Designing an antibody against a YokE-like PH domain

A phenylalanine in a target loop was the site's most distinctive residue, lying among aromatic binder side chains and near several lysines and arginines. The target was a YokE-like PH domain-containing protein from Methanimicrococcus, and the binder an antibody Fv. All structures and binding effects here were computed, not measured.

Target: MEDILIDVRKKLSEKGFIQNDLLTWGMKREASISLNRENVFFGIKDGEFMILPFTDFNTVLYDQVKYYKKGEVEIKFLSFFGTFKITFKNGSKKKSTKYGLLAGREDIKEIILVFYD

Starting antibody: VH: DVQLQESGPSLVKPSQTLSLTCSVTGDGKPPEYLSWIRKFPGNRLEYMGYVDILDRKEYNPSLKSRISITRDTSKNQYYLDLNSVTTEDTATYYCANYAFVYWGQGTLVTVSA VL: DIVLTQSPATLSVTPGNSVSLSCRASQSIDDDLHWYQQKSHESPRLLIKAADERVSGIPSRFSGSGSGTDFTLSINSVETEDFGMYFCQQDDDFPLTFGGGTKLEIK

Modelled complex:
Amino acid sequence: MEDILIDVRKKLSEKGFIQNDLLTWGMKREASISLNRENVFFGIKDGEFMILPFTDFNTVLYDQVKYYKKGEVEIKFLSFFGTFKITFKNGSKKKSTKYGLLAGREDIKEIILVFYD
Amino acid sequence: DVQLQESGPSLVKPSQTLSLTCSVTGDGKPPEYLSWIRKFPGNRLEYMGYVDILDRKEYNPSLKSRISITRDTSKNQYYLDLNSVTTEDTATYYCANYAFVYWGQGTLVTVSA
Amino acid sequence: DIVLTQSPATLSVTPGNSVSLSCRASQSIDDDLHWYQQKSHESPRLLIKAADERVSGIPSRFSGSGSGTDFTLSINSVETEDFGMYFCQQDDDFPLTFGGGTKLEIK
């Protein structure tokens, strides 16, 4: 798992999607019977938080990449389940989503530090 | 689909260790998180803790050092050990996977002399 | 620990009528509140996740609302299969906690 992430970090850095080789991935925490998985990479570029969907490590949905500025999302690391919560701010409406982090917990902490610095 | 099944003794004496097994069958993928939850007489539910696929663990502080949750990946089995039980540990024990969508049927464990 | 207080403890209703069940958290938990149904001798069944998101396969007569500390599960036109226990559960902070439950019974 960590070996695969090394290759993906390199590819995404070379393609200009992330900086400082900071990358992790997580799965949206859903109470779902669906076979659809919402896997995402997380990274940082130019002070903006990146969310990049993928279906497996060989099938990255580059056209669905999103970058969020500091005021557009709130990120809270939950120390259990390797989880963090992203709250998206759409005017007066707030919607949060939780992601379980299976690996790269140190990367996500540094991404959050850079994002809020 | 994922199916969960608890197994173990239905009667345990005070001061002994309660040991339960959760067997996971279905899709062939291990659950990302496997949790243990218990339901006391009177319908109070208590979250006990979890183990994830990287062997990371978190336990409810109320159980302190009495609890151990482990797994055997080759058997796709998960284990609960609760040491030094008292009658207050009498409950129905459940294993559940991610987001508590899949629960075992539960197994009643009675702690009595 | 975050305490979830459910009220009423018991709710008697005639089938066809609508009910609301309350869950109050001891601190803000945003929308991290989930609702379960548990019938006698069955495992809990997830109904509503994240305060208001109905799980696939759950009848539309079930709905959830609220955020922060005050949450409501509504059942429009209660059916006979709806009787049983209802629990709220939070996953905003560890340990995860459950409410004390509301028993929905036939009047």

H: and L: mark heavy- and light-chain residues, numbered sequentially along each chain. Unprefixed residues, such as that phenylalanine, F81, belong to the target.

Design 1 was H:R56M/H:Y98R/L:D91N. In CDR-H2, H:R56 had hydrogen-bonded to the L102 backbone and lain against R105. In CDR-H3, H:Y98 had bonded to the backbone from K28 to E30, while L:D91 in CDR-L3 had paired with R29 and K98. The design was far inferior to the start by the score. No reliable pose emerged, perhaps because three polar anchors went at once.

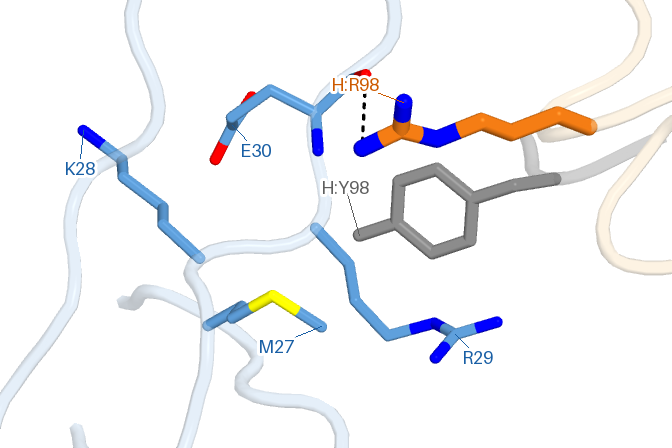
H:Y98R is shown near target K28, R29 and E30, with the old side chain gray, the new one orange and target residues blue. The close-ups each come from a single predicted structure, whose polar contacts are dashed; the description keeps to bonds found in a majority of the models.

Design 2, H:D52N/H:V101I/L:L96Y, changed a residue grazing R105, a CDR-H3 valine against A31 and a CDR-L3 leucine against F80 and F81. By the score it was far inferior. Its placement was uncertain, though the larger side chains may have crowded both nonpolar contacts.

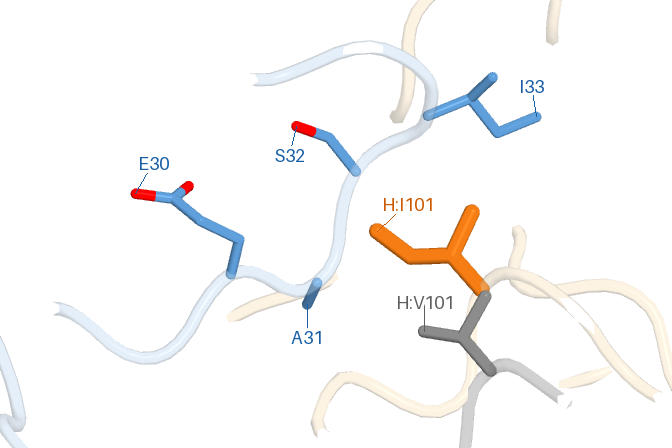
H:V101I is shown with target E30, A31, S32 and I33.

Design 3 made H:K29R/H:Y98E/L:A50L. H:K29 in CDR-H1 had sat near the like-charged R37, H:Y98 had held the K28 to E30 backbone, and L:A50 in CDR-L2 had lacked a steady contact. Superior by the score, this became the running best. H:E98 formed a salt bridge with R37, H:R29 packed against R37, and L:L50 reached S96. Nearby, H:E32 gained a bridge to R29. Better charge pairing plausibly helped, although no mutation was isolated.

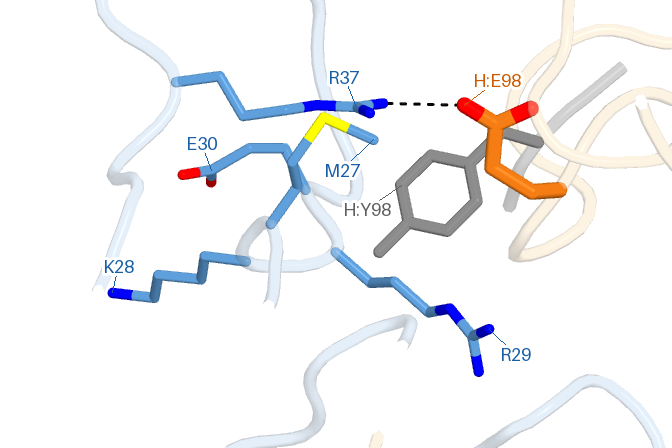
H:Y98E is shown with target K28, R29, E30 and R37.

In design 4, H:E32D/H:Y50R/L:D91E, H:E32 had touched R29 and L102, H:Y50 in CDR-H2 had packed and hydrogen-bonded at F81, and L:D91 had bridged to K98. The score rated it far inferior to the running best. H:D32 switched to R37 and L:E91 kept K98, but H:R50 only brushed F81, which also lost H:Y33 and H:Y47. A charge probably suited this aromatic cluster poorly.

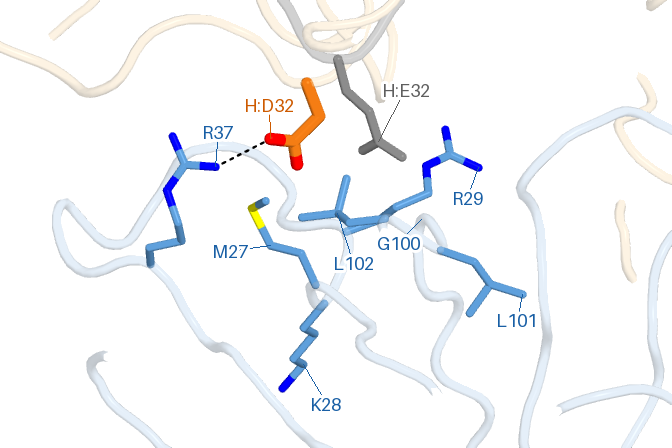
H:E32D is shown with target R29, R37 and L102.

Design 5, H:Y33M/H:L54D/H:R56L, replaced a CDR-H1 tyrosine on F81, a leucine skimming L102 and the arginine bonded to the L102 backbone. It proved inferior by the score. H:M33 still packed against F81 and H:D54 still skimmed L102, but H:L56 hardly reached R105. Losing the backbone bond may have outweighed relief from charge repulsion.

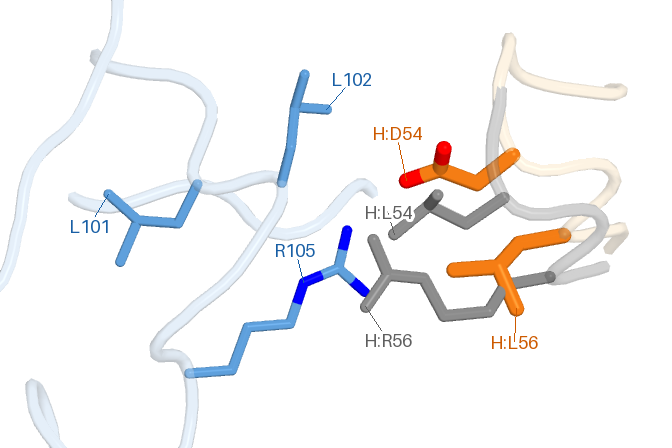
H:R56L and H:L54D are shown with target L101, L102 and R105.

Design 6 introduced H:R29L/L:D32G/L:F94Y. H:R29 had rested on R37, L:D32 in CDR-L1 had bridged K85 and K98, and L:F94 in CDR-L3 had packed against F80. The result was far inferior by the score. L:Y94 kept F80, but H:L29 merely grazed L35, and glycine could pair with neither lysine, probably the larger loss.

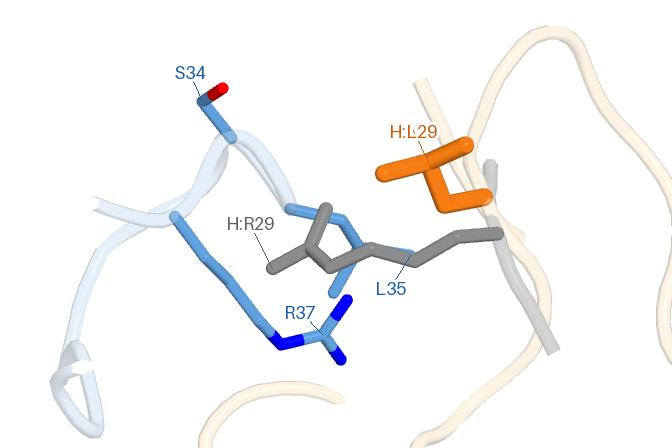
H:R29L is shown with target S34, L35 and R37.

In design 7, H:S35R/H:Y102A/L:D32N, the serine had lightly touched F81, the CDR-H3 tyrosine had lain on I33, and the aspartate had held K85 and K98. This combination was far inferior by the score and gave no dependable pose. Added bulk near F81, a missing ring and a neutralized acid were all possible causes.

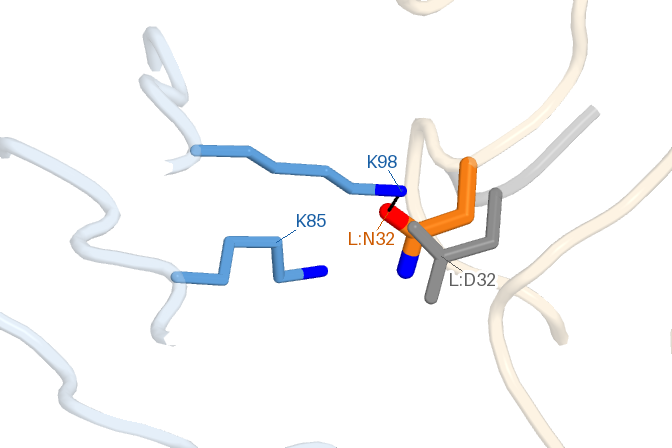
L:D32N is shown with target K85 and K98.

Design 8, H:R56E/L:L50A/L:L96F, altered the residues on the L102 backbone, on S96 and on the F80 and F81 pair, respectively. The score judged it far inferior. H:E56 lay against F81 without pairing with R105, L:A50 made a backbone hydrogen bond with K95, and L:F96 kept only F80. As with tyrosine earlier, a ring at L:96 may have fitted poorly.

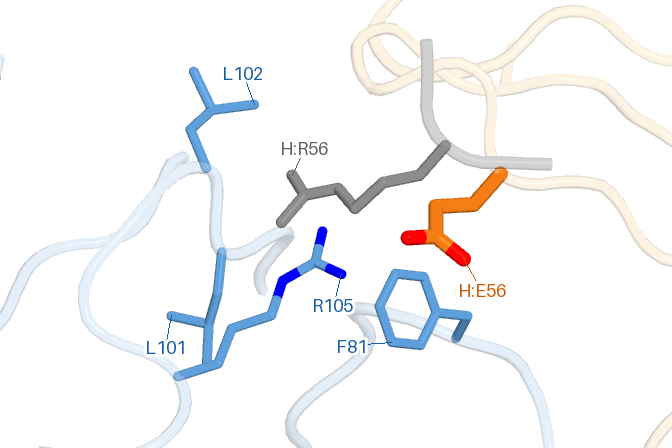
H:R56E is shown with target F81, L102 and R105.

Design 9 was H:R29I/H:P31I/H:R56D. The arginines had faced R37 and R105, with H:R56 also bonding to L102, while the CDR-H1 proline had no lasting contact. By the score, the design was inferior. H:I29 packed against R37, H:I31 stayed uninvolved, and H:D56 bridged to R105. That bridge apparently could not offset the lost backbone bond and reduced packing on L102 and F80.

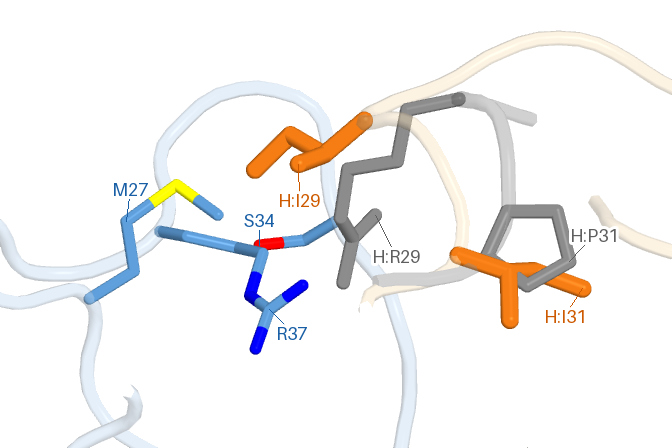
H:R29I and H:P31I are shown with target M27, S34 and R37.

Design 10 combined H:I53V/L:D92S/L:D93E. H:I53 in CDR-H2 had packed against L102, and in CDR-L3, L:D92 had paired with K76 while L:D93 grazed F80. It was superior by the score and became the running best. H:V53 kept L102, L:S92 brushed L78 and F80, and L:E93 still grazed F80. The contacts did not explain the gain, but the bridge from L:92 seemed dispensable.

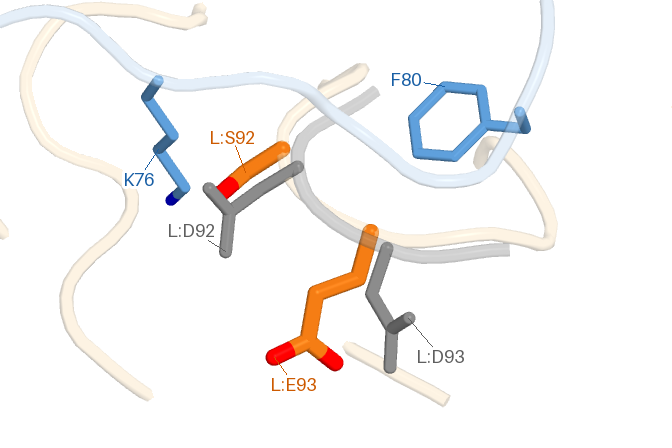
L:D92S and L:D93E are shown with target K76 and F80.

Design 11, H:R56E/H:V101D/L:S92D, put acids in place of the arginine at L102, the valine on A31 and the serine near L78 and F80. The outcome was far inferior by the score. Yet H:E56 paired with R105, L:D92 regained K76, and H:D101 stayed on A31 while bonding to the S32 backbone. Lost L102 contacts and the cost of burying an acid may have outweighed these gains.

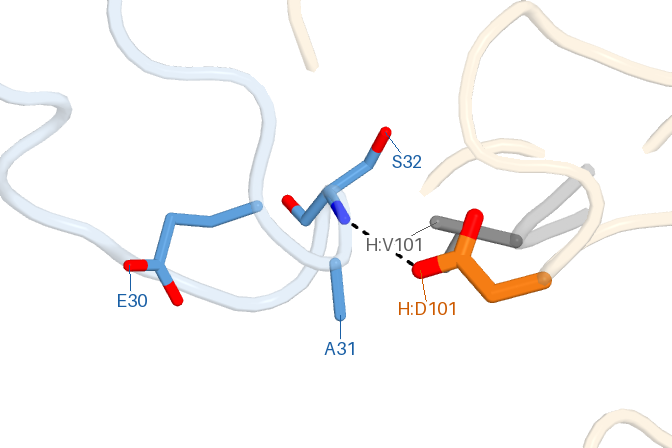
H:V101D is shown with target E30, A31 and S32.

In design 12, H:E98Q/H:A99H/L:D91M, the acids had bridged to R37 and K98, and the CDR-H3 alanine had just reached E30. The score found it far inferior. H:H99 packed and hydrogen-bonded at E30 and L:M91 met F81, but H:Q98 had no steady partner. Removing both salt bridges was the likely cost.

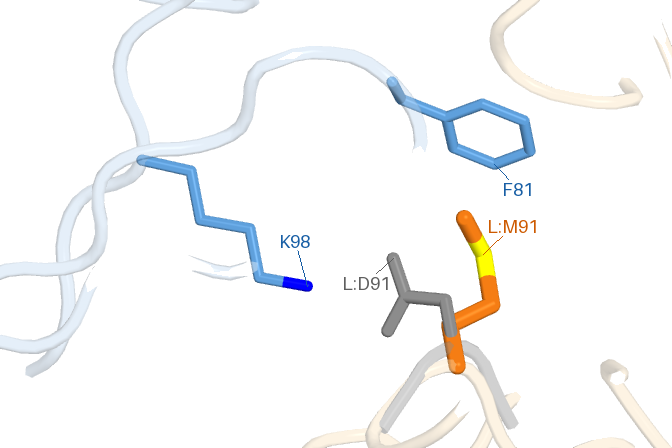
L:D91M is shown with target F81 and K98.

Design 13, H:R56Y/L:D91N/L:S92N, changed the residues bonded to L102, paired with K98 and brushing F80. It came out far inferior by the score. H:Y56 packed against R105 without the backbone bond, and both asparagines made only glancing contacts. An amide seemed a poor substitute for the charge facing K98.

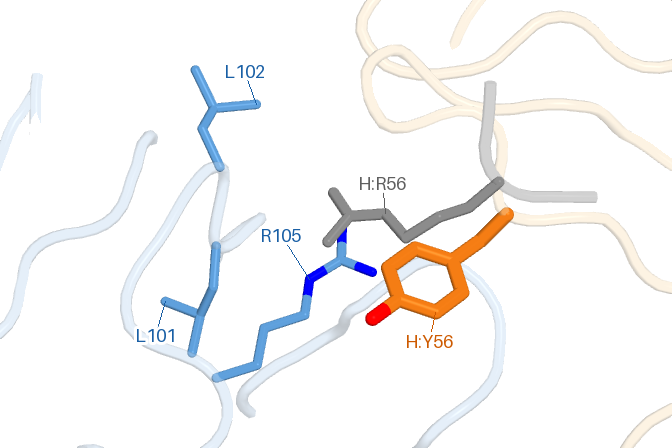
H:R56Y is shown with target L101, L102 and R105.

Design 14 made H:N97M/L:D91I/L:E93D. H:N97 in CDR-H3 had no stable contact, L:D91 had held K98, and L:E93 had grazed F80. By the score, this was far inferior. H:M97 found no partner, L:D93 skimmed S79, and L:I91 packed against K98 without balancing its charge. Since even glutamate had appeared in an inferior design, L:91 may have needed both aspartate's charge and its length.

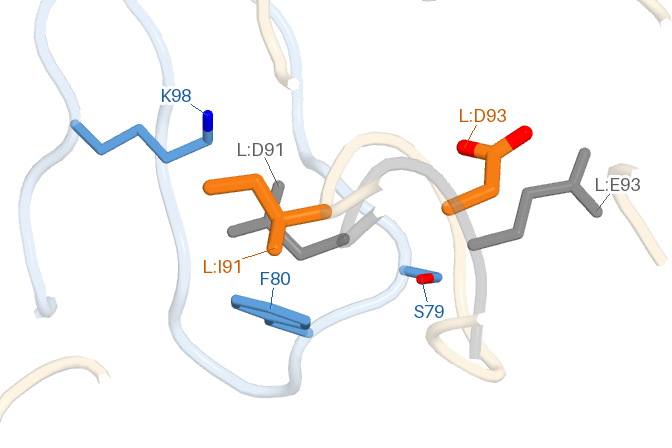
L:D91I and L:E93D are shown with target S79, F80 and K98.

In design 15, H:L54I/H:A99R/L:D32E, the first two residues had lightly touched L102 and E30, and the aspartate had bridged K85 and K98. Far inferior by the score, it yielded no trustworthy pose. Arginine, like histidine earlier, may have been too large at H:99, or the longer acid may have missed the lysines.

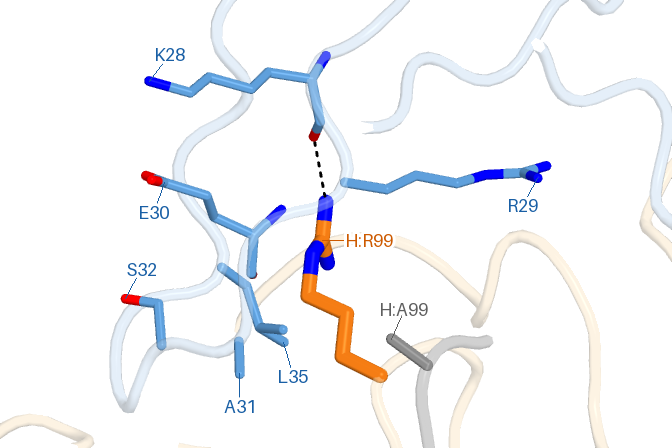
H:A99R is shown with target R29, E30 and A31.

Design 16 was L:D31E/L:L50T/L:F94L. L:D31 in CDR-L1 had paired with K85 and hydrogen-bonded to S96, L:L50 had rested on S96, and L:F94 on F80. The score placed it far inferior to the running best. L:L94 kept F80, but L:E31 only grazed S96 and L:T50 lost contact, suggesting a loosened hold on the target's strands.

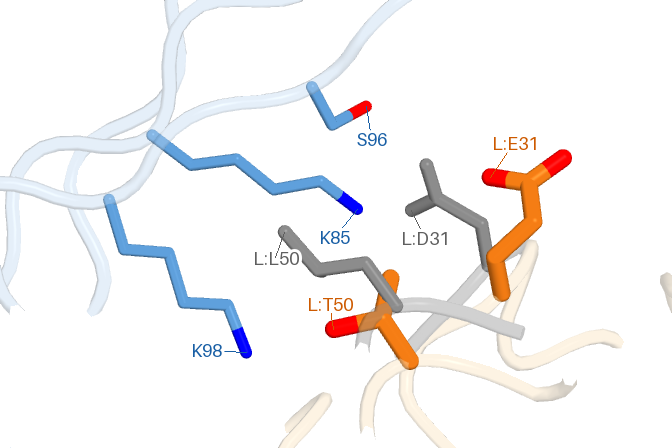
L:D31E and L:L50T are shown with target K85, S96 and K98.

Design 17 introduced H:Y50N/H:E58V/H:F100L. In CDR-H2, H:Y50 had packed and hydrogen-bonded at F81 and H:E58 had lain against F80, while H:F100 in CDR-H3 had no steady contact. This design was superior by the score and became the running best. H:N50 lost the hydrogen bond, but it, H:V58 and L:F94 all packed against F81. H:L100 made no lasting contact. Smaller, uncharged neighbors may have enclosed the ring better.

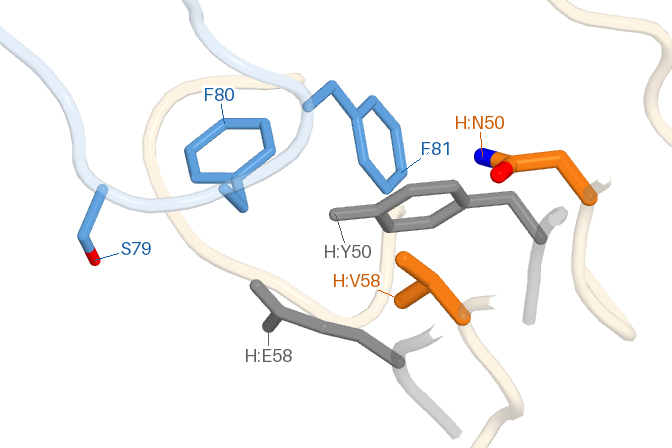
H:Y50N and H:E58V are shown with target S79, F80 and F81.

Design 17 was the overall best, far superior to the start by the score and with a confidently predicted interface. It carried the mutations of designs 3, 10 and 17.

Final antibody: VH: DVQLQESGPSLVKPSQTLSLTCSVTGDGRPPEYLSWIRKFPGNRLEYMGNVDVLDRKVYNPSLKSRISITRDTSKNQYYLDLNSVTTEDTATYYCANEALVYWGQGTLVTVSA VL: DIVLTQSPATLSVTPGNSVSLSCRASQSIDDDLHWYQQKSHESPRLLIKLADERVSGIPSRFSGSGSGTDFTLSINSVETEDFGMYFCQQDSEFPLTFGGGTKLEIK

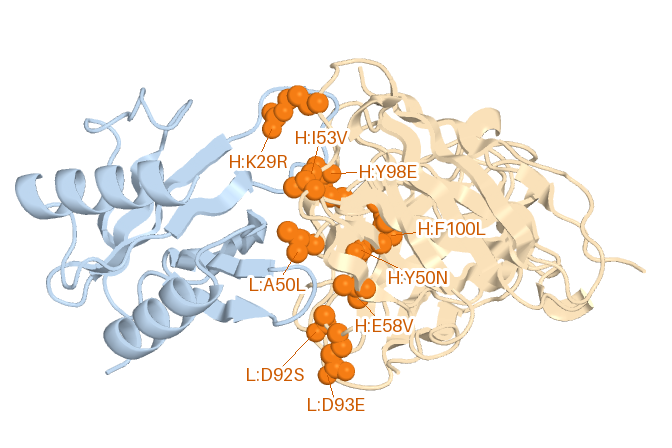
The final complex is shown with the target pale blue, the binder pale orange and side chains that differ from the start as orange spheres.

Because mutations came in groups, preferences at single positions remained inferences. The predictions favored an uncharged pocket around F81, built from H:Y33, H:Y47, H:N50 and H:V58, with L:F94 and L:L96 also covering F80. They favored acids facing the basic residues: aspartates at L:31, L:32 and L:91 for K85 and K98, and glutamates at H:32 and H:98 for R29 and R37. Nonpolar side chains suited the smaller contacts, with H:V53 on L102, H:V101 on A31 and L:L50 on S96. H:R56 was favored despite neighboring R105, apparently for its bond to the L102 backbone.

The predictions argued against neutralizing or lengthening those three aspartates, replacing H:R56 merely to match charges, placing arginine beside F81, and adding bulk at H:99 or L:96.